Shaping a nanobody against a DUF393 protein

The target is a DUF393 domain-containing protein from Alphaproteobacteria. Its sequence, which may be one domain of the full protein, is: MPQLTIWYNTRCPVCDAGIDWQRNKLLALVKSGRIAFKDINEQPEALAAFGADVDDVRRRLHATDEDGQLITGADVALLLWKLTPGEGWLATLLGNRVLRPLTRFGYDRFADVLFAWNKRKGHW

The binder is a nanobody of 116 residues, which starts as: QLQLVESGGGLVQAGGSLRLSCTASGSHYSAGWFRQGPGKEREFVAVINLDKRKIYYVDSVKGRFTISRDNAKNTLYLQMNSLKSEDTAVYYCAARREDYDYKFYWGKGTRVTVSS

Predicted starting complex, target first:
């Protein structure tokens, strides 16, 4: 079982492109099996045990770890930056105790706009 | 701190019914029931997401089990009808406390045995 599984929505072109870009920076971890990127549309019931469904992933990134935790939204982005060579400073800056609430707020606003755009475009 | 106490387990004949209860000592965003049968991994049974008012069941219990919650008593219920021998397990109550608290909190479990 990978240390971290990222659940994302391939029917959002922006999300799919962003995840593809980040995955390419993490290829060593992907090839070693320590991180996995999975399309929620292929496994829509994968997060049911956590009380989440495909619509939740359409709204926000989700991640599950080997300890059985479900991580969402901005915290997934921060975790990916922490794991990505050369991007740890972003996780440190934007994820500290003072700024983390603002980072979560900003992410949530962006994700809400993106979700509304995708829905208007009929991507699902 | 979130504490969960299960009750209601016991021995029942196949086709019978039981109602499990789980009382929580704090607020939570989602709660549910998991079970672990002999020699098996723990699996989810039913989960309720309080914010979205959505309920999820594992396929094997759909139509037979009903999860519900009494907000005044902060108590989660699992009504188990038409019980089968394969439902024999230790049933655990689990909850997630806050949107950004990613840990599941677990009860000690209550044993359900379904005799044929």
């Amino acid at each position: 079982m990978p240390q971290l599984t990222i659940w994302y929505n391939t029917r959002c072109p922006v999300c799919d492109a962003g995840i593809d870009w980040q995955r390419n920076k993490l290829l060593a971890l992907v090839k070693s099996g320590r991180i996995a990127f999975k399309d929620i549309n292929e496994q829509p019931e994968a997060l049911a045990a956590f009380g989440a469904d495909v619509d939740d992933v359409r709204r926000r990134l989700h991640a599950t770890d080997e300890d059985g935790q479900l991580i969402t939204g901005a915290d997934v982005a921060l975790l990916l930056w922490k794991l990505t060579p050369g991007e740890g400073w972003l996780a440190t800056l934007l994820g500290n105790r003072v700024l983390r609430p603002l980072t979560r707020f900003g992410y949530d606003r962006f994700a809400d706009v993106l979700f509304a755009w995708n829905k208007r475009k009929g991507h699902w | 701190q979130l504490q969960l106490v299960e009750s209601g387990g016991g021995l029942v004949q196949a086709g019978g019914s039981l109602r499990l209860s789980c009382t929580a000592s704090g607020s939570h965003y989602s709660a549910g029931w998991f079970r672990q049968g002999p020699g098996k991994e723990r699996e989810f049974v039913a989960v309720i997401n309080l914010d979205k008012r959505k309920i999820y069941y594992v396929d094997s219990v759909k139509g037979r089990f009903t999860i519900s919650r009494d907000n005044a008593k902060n108590t989660l219920y699992l009504q188990m009808n038409s019980l089968k021998s394969e439902d024999t397990a230790v049933y655990y109550c689990a909850a997630r406390r806050e949107d950004y608290d990613y840990k599941f909190y677990w009860g000690k479990g209550t044993r359900v045995t379904v005799s044929s």

The site on the target includes helical Ala48, Ala49 and Phe50, a loop from Gly51 to Asp53, and a strand region from Gly68 to Thr72. Helices also contribute the charged Asp56, Asp75 and Arg104. Numbering is sequential along each chain and follows no antibody scheme. Every structure here is modeled, and every verdict on binding is a prediction drawn from those models, not a measurement.

At the start, binder Phe34, Phe44 and Val47 gather around target Ala49, while binder Asn49, Lys52, Lys54 and Tyr56 meet the loop. Binder Arg96, Tyr100, Tyr102 and Phe104 reach the rest of the site. Each step makes replacements in the parent, the best binder so far, and they carry forward only if the variant outperforms it.

What does Tyr100His/Lys103Gln do? Predicted affinity falls. Binder Tyr100 rests against target Asp75 and Arg104, which the smaller histidine only grazes, and glutamine loses the faint contact between binder Lys103 and target Gln69. The reduced packing may explain the loss, though neither replacement is tested alone.

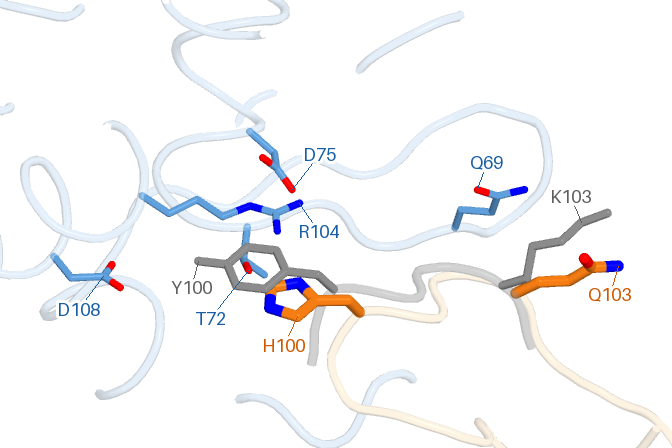
Tyr100His/Lys103Gln near target Gln69, Asp75 and Arg104, with old side chains gray, new ones orange and target residues blue. Here and below, any dashes link polar atoms that lie close in one sampled model; the discussion ignores those that don't recur across predictions.

How does Arg96Leu/Tyr100Phe fare? It underperforms badly in silico, and cannot be placed reliably on the target. Binder Arg96 hydrogen-bonds to the backbone of target Phe50, which a leucine side chain cannot do. Phenylalanine keeps the ring at position 100 but drops its hydroxyl, so both replacements remove polar groups.

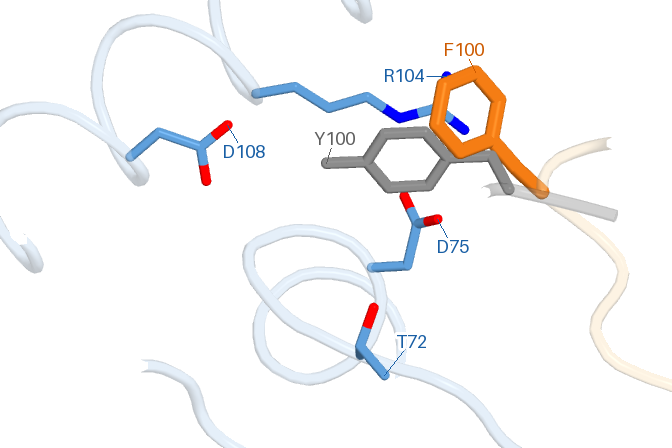
Tyr100Phe beside target Asp75, Arg104 and Asp108.

What follows from Tyr29Ala/Asp51Ile/Phe104Leu? Computed binding goes down sharply, leaving no dependable model of the complex. Binder Tyr29 and Asp51 have no lasting target contact in the parent, whereas Phe104 lies against target Phe50. Losing that aromatic pairing could matter, as could a change in the shape of the binder's loops.

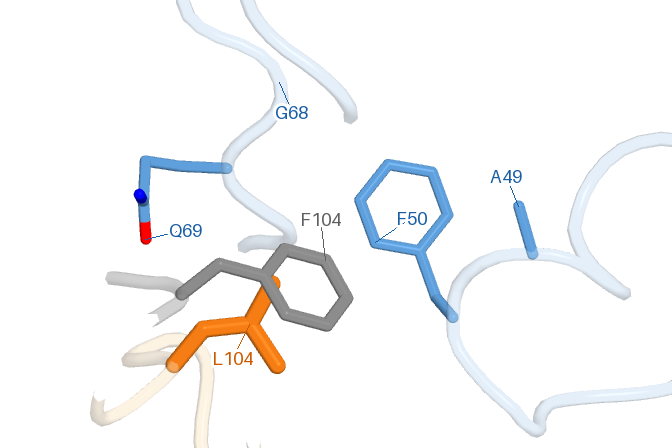
Phe104Leu with target Ala49, Phe50, Gly68 and Gln69.

What about Tyr102His/Phe104Leu? Predicted affinity falls steeply, and the new contacts are uncertain. Binder Tyr102 lies along target Gln69, Leu70 and Ile71 and hydrogen-bonds to Asp75. Shrinking it while removing the ring at position 104 may leave too little packing in this parent.

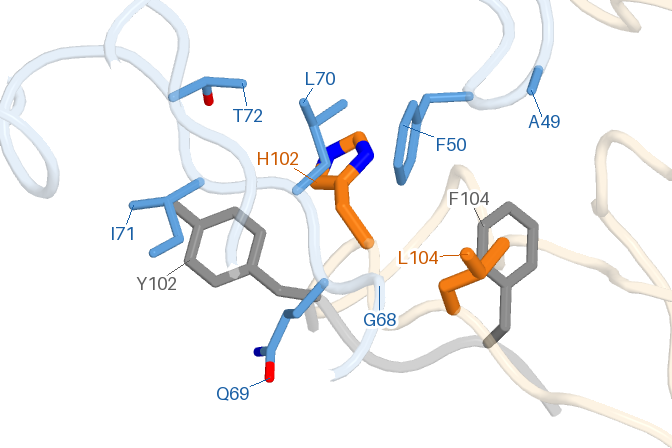
Tyr102His/Phe104Leu beside target Phe50 and Gly68 through Thr72.

How does the binder respond to Val47Asp/Tyr56Ser/Phe104Thr? Computed binding drops far below the parent's, with no trustworthy placement. Aspartate brings a charge to where binder Val47 meets nonpolar target Ala49. Serine is probably too short to replace binder Tyr56, which spans target Ala48, Gly51 and Ala52 and hydrogen-bonds to Asp53. Threonine also removes the ring beside target Phe50.

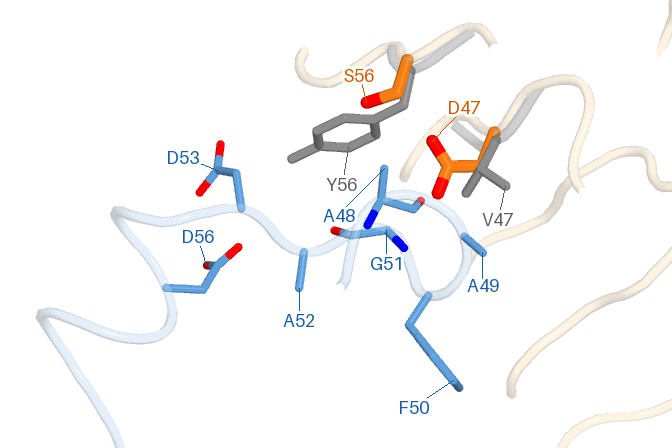
Val47Asp/Tyr56Ser, overlaid on the parent's pose, with target Ala48 through Asp53.

What happens with Tyr100Asn/Tyr102His/Phe104Leu? The variant underperforms in silico, and its position on the target is unresolved. Three large aromatic side chains, which in the parent reach target Arg104, Asp75, the strand and Phe50, all become smaller. Less surface for packing is a plausible cause.

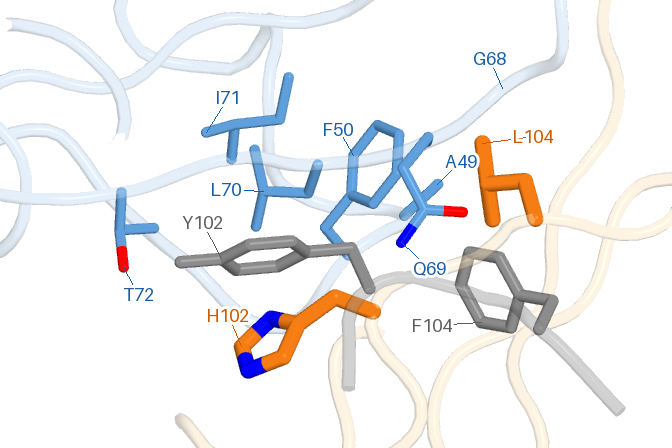
Tyr102His/Phe104Leu with target Phe50, Gln69, Leu70 and Ile71.

Where does Lys52Asn/Arg96Tyr/Tyr102Phe lead? To a large fall in predicted affinity. The new contacts cannot be read reliably, but the chemistry suggests several losses. Asparagine cannot keep binder Lys52's salt bridge to target Asp56, phenylalanine lacks a hydroxyl for target Asp75, and tyrosine may not reproduce arginine's bond to the target Phe50 backbone.

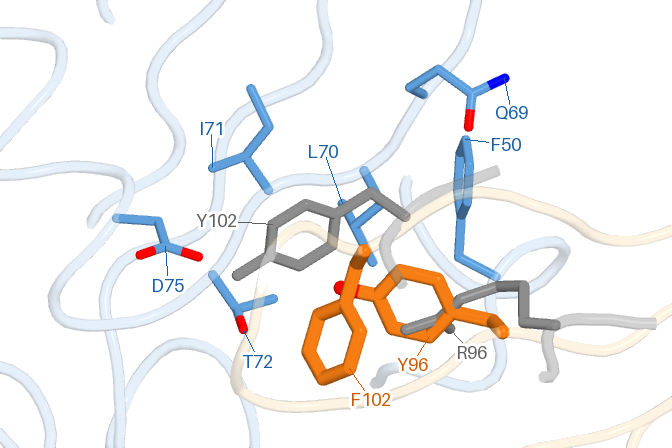
Arg96Tyr/Tyr102Phe near target Phe50, Leu70 and Asp75.

What is the effect of Arg96Ala/Tyr100Asn/Tyr102His? Computed binding goes down heavily, and no convincing complex emerges. Alanine removes the side chain that reaches the backbone of target Phe50, while both binder tyrosines around target Asp75 shrink. Together these changes probably leave this binder loop poorly anchored.

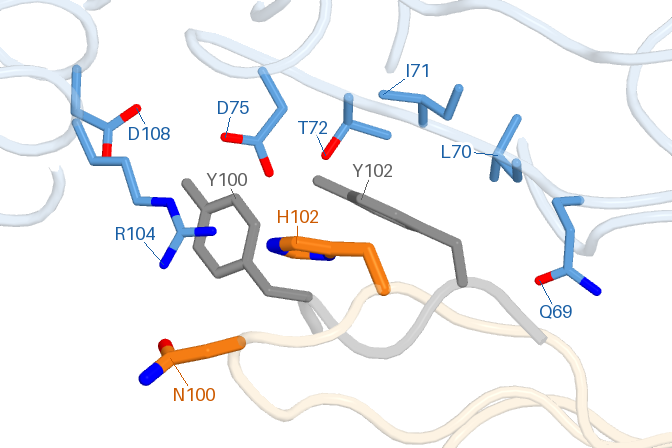
Tyr100Asn/Tyr102His with target Leu70, Asp75 and Arg104.

How does Lys52His/Tyr102Ser compare with the parent? It underperforms in silico, with its placement in doubt. Histidine is shorter than lysine and mostly neutral, so it is likely a poorer partner for target Asp56. Serine keeps a hydroxyl but lacks the ring that lies along the target strand.

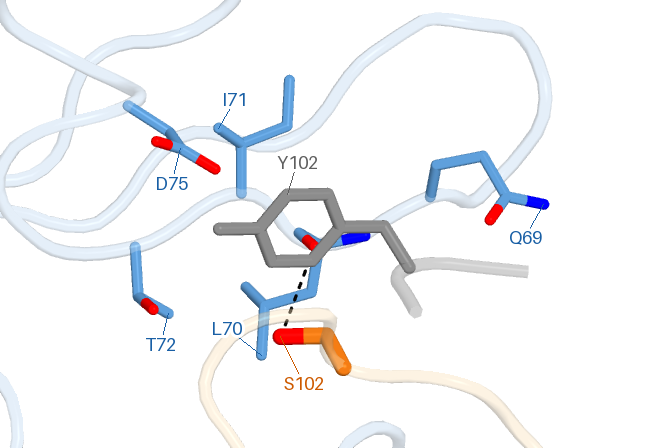
Tyr102Ser beside target Gln69 through Thr72 and Asp75.

What comes of Tyr100Lys/Tyr102Leu/Lys103Asn? Predicted affinity falls a long way, and the bound arrangement is unclear. Lysine at position 100 could pair with target Asp75 but might be repelled by target Arg104. Leucine cannot make tyrosine's hydrogen bond to that aspartate, while binder Lys103 has only a glancing contact with target Gln69 to lose.

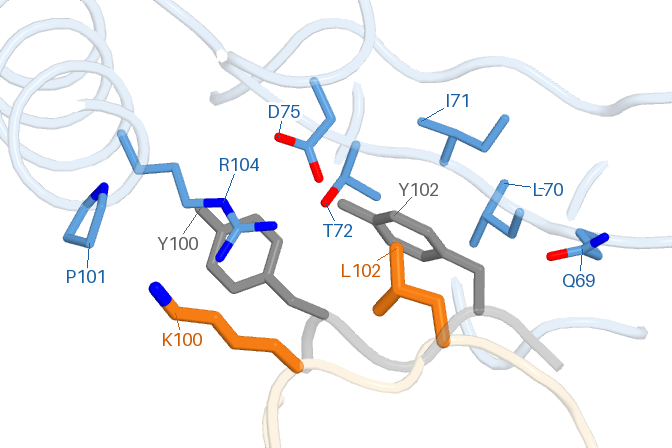
Tyr100Lys/Tyr102Leu, overlaid on the parent's pose, near target Leu70, Asp75 and Arg104.

And Tyr100Asn/Lys103Tyr/Phe104Ser? This variant underperforms by a wide margin in silico and has no reliable pose. It removes the binder rings that meet target Asp75, Arg104 and Phe50. A new ring at position 103 apparently does not make up for them.

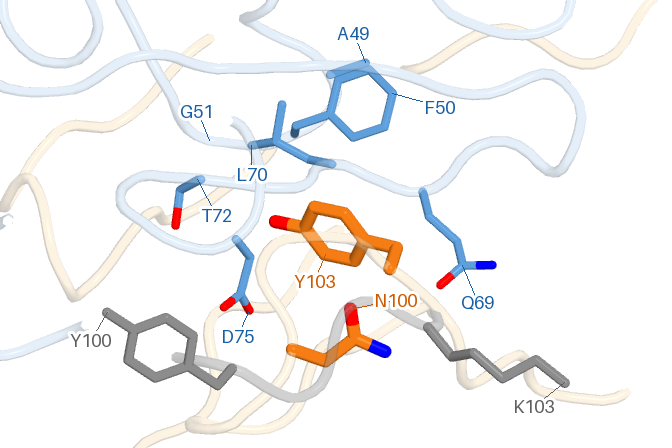
Tyr100Asn/Lys103Tyr, overlaid on the parent's pose, with target Phe50, Gln69 and Asp75.

What does Ser30Thr/Tyr102His do? Predicted affinity rises, and this variant becomes the parent. Binder His102 keeps tyrosine's contacts with target Gln69 and Ile71 and its hydrogen bond to Asp75, and adds a backbone-to-backbone hydrogen bond with target Leu70. Binder Thr30 brushes target Gly51 as well as Phe50.

Elsewhere, binder Lys52 gains a salt bridge to target Asp53 and binder Tyr100 a hydrogen bond to target Asp108, while binder Arg96 loses its bond to target Phe50. A compact polar ring may let the backbone settle against the strand. Histidine also appears in earlier losing combinations, however, so the gain belongs to the pair of replacements.

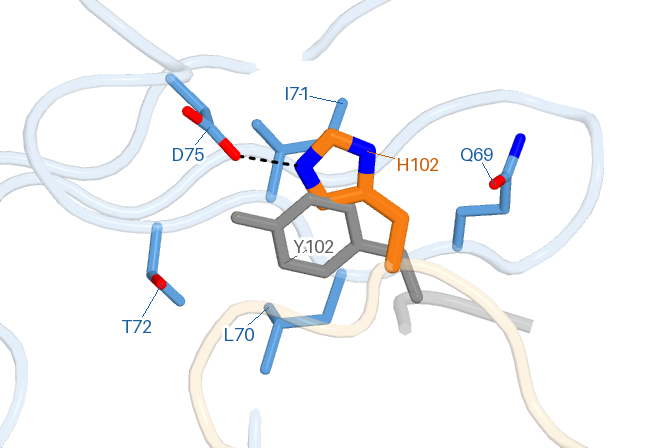
Tyr102His beside target Gln69 through Thr72 and Asp75.

How does Asp101Leu/Phe104Leu fare in this parent? Computed binding goes down sharply. Binder Leu101 loses aspartate's light contact with target Leu70, and binder Leu104 leaves target Phe50, only skimming Gly68 and Gln69. Binder Arg96 now leans on that phenylalanine, but Tyr100 and His102 lose their packing against target Asp75, and the histidine's hydrogen bond to it goes too. The loop seems to be disturbed beyond the replaced positions.

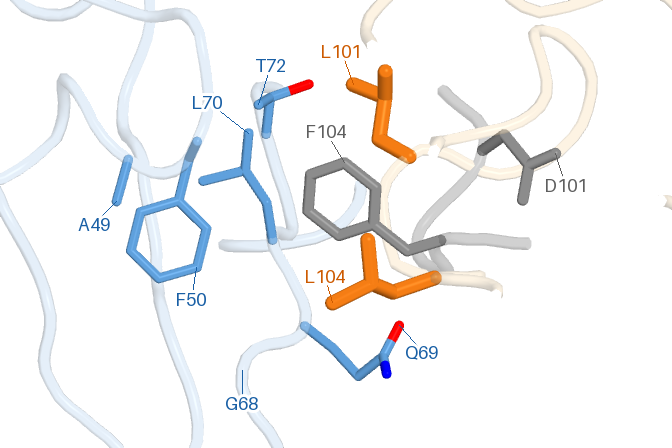
Asp101Leu/Phe104Leu with target Phe50, Gly68, Gln69 and Leu70.

What happens with Ala31Ile/Arg97Ala/Phe104Leu? It outperforms the parent in silico and takes its place. Binder positions 31 and 97 make no lasting target contact before or after, and Leu104 again gives up target Phe50, just reaching Gly68. Binder Arg96 now lies against target Phe50 and hydrogen-bonds to the Gly68 backbone, while binder His102 shifts its packing from target Gln69 to Leu70. Binder Tyr100 loses its packing with target Asp75 and its bond to Asp108.

Every earlier variant containing Phe104Leu underperforms, so context appears to matter. The replacements at 31 and 97 may reshape the loop from within, though the contacts do not establish this.

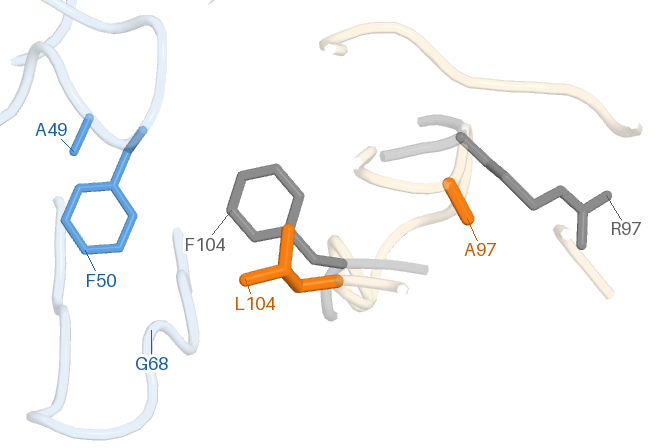
Arg97Ala/Phe104Leu near target Ala49, Phe50 and Gly68.

What follows from Asn49Asp/Arg96Ala/Tyr100Asn? Predicted affinity falls. Binder Asn49 hydrogen-bonds to the backbone of target Gly51, and aspartate loses that bond, perhaps because its side chain has no donor. Binder Ala96 gives up arginine's hold on target Phe50, Leu70 and Gly68, and binder Asn100 no longer reaches target Arg104. The nanobody shifts, bringing its Thr30 to target Ala49 but pulling its Phe44 off target Ala48 and Ala49.

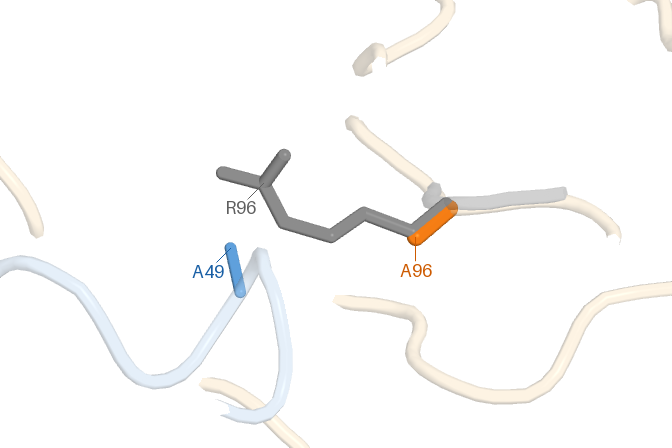
Arg96Ala near target Ala49, with the parent overlaid on the new pose.

How does His28Thr/Asn49Asp/Asp101Leu compare? It underperforms severely in silico. Binder position 28 has no steady target partner in either form, Asp49 again loses the bond to target Gly51, and Leu101 loses light contacts with target Gln69 and Leu70. The nanobody shifts, moving its Phe44 from the target alanines to Glu45. Both variants with Asn49Asp move, which suggests, without isolating the cause, that asparagine helps set the binder's position.

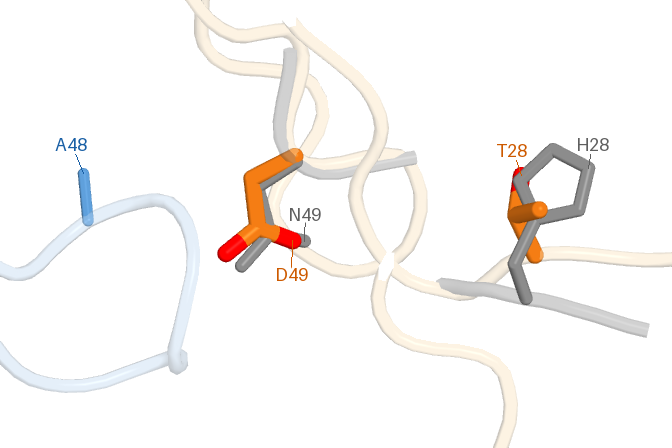
His28Thr/Asn49Asp with target Ala48, the parent overlaid on the new pose.

What about Thr30Ile/Lys54Leu/Arg96Thr? Computed binding goes far down, and the complex cannot be modeled with confidence. Leucine cannot keep binder Lys54's salt bridge to target Asp53, and threonine is probably too short to span target Phe50, Leu70 and Gly68 as arginine does. Isoleucine also adds bulk near target Phe50 and Gly51.

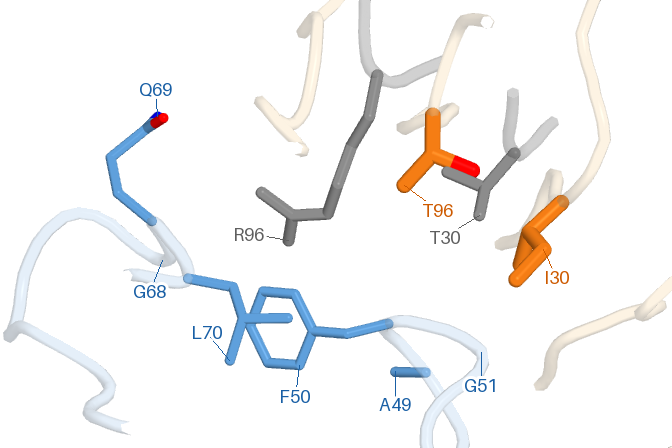
Thr30Ile/Arg96Thr beside target Phe50, Gly51, Gly68 and Leu70.

What is the effect of Lys52Asn/Lys54Thr/Leu104Ile? Predicted affinity falls steeply, with no dependable placement. In the parent, binder Lys52 forms salt bridges with target Asp53 and Asp56, and binder Lys54 with Asp53. Removing both charges seems a likelier cause than altering binder Leu104, which hardly reaches target Gly68.

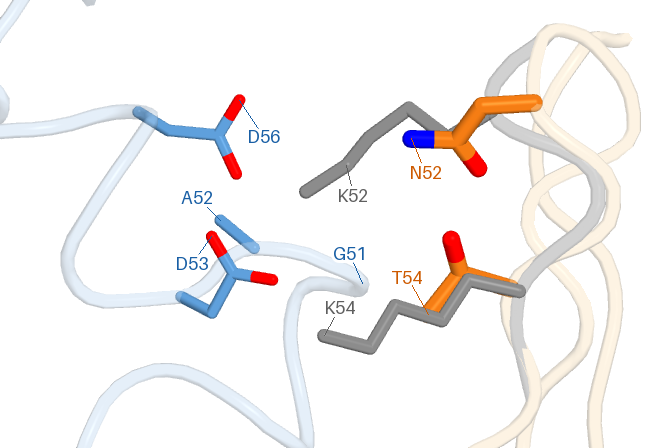
Lys52Asn/Lys54Thr, overlaid on the parent's pose, with target Asp53 and Asp56.

The best design overall carries Ser30Thr/Ala31Ile/Arg97Ala/Tyr102His/Phe104Leu. It far outperforms the starting nanobody in silico, and its interface is predicted with moderate confidence. Its sequence is: QLQLVESGGGLVQAGGSLRLSCTASGSHYTIGWFRQGPGKEREFVAVINLDKRKIYYVDSVKGRFTISRDNAKNTLYLQMNSLKSEDTAVYYCAARAEDYDHKLYWGKGTRVTVSS

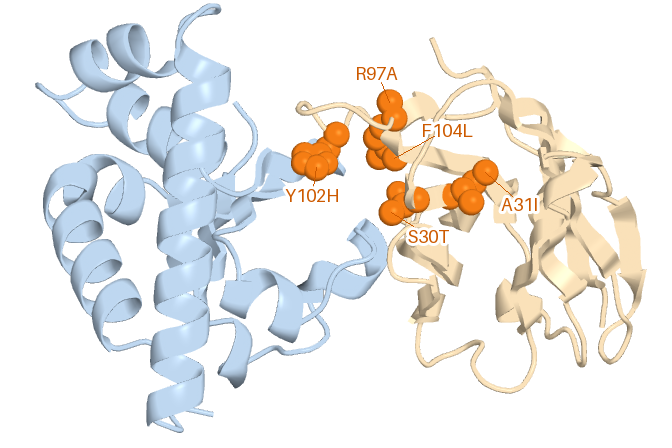
The whole final complex, with the target pale blue, the binder pale orange and side chains that differ from the start as orange spheres.

The predictions favor a binder that meets this target's acidic, nonpolar and backbone groups together. Lysines at binder positions 52 and 54 complement target Asp53 and Asp56. Nonpolar Phe44 and Val47 on the binder cover the patch at target Ala48 and Ala49, while binder Tyr56 lays a ring across the loop and binder Asn49 bonds to its backbone. Position 96 is well served by arginine, long enough to lie against target Phe50 and Leu70 and bond to Gly68. Binder Tyr100 supplies a broad ring for target Arg104, and position 102 suits a ring that can hydrogen-bond: in the final model, histidine rests against target Leu70 and Thr72 and bonds to the latter.

The predictions disfavor combinations that neutralize the two lysines, put aspartate at binder position 47 or 49, put leucine at 101, or shorten Tyr56, Arg96 or Tyr100. Histidine at 102 and leucine at 104 are favored only with certain accompanying replacements. Since every step changes several residues, these preferences are best read as guidance for combinations.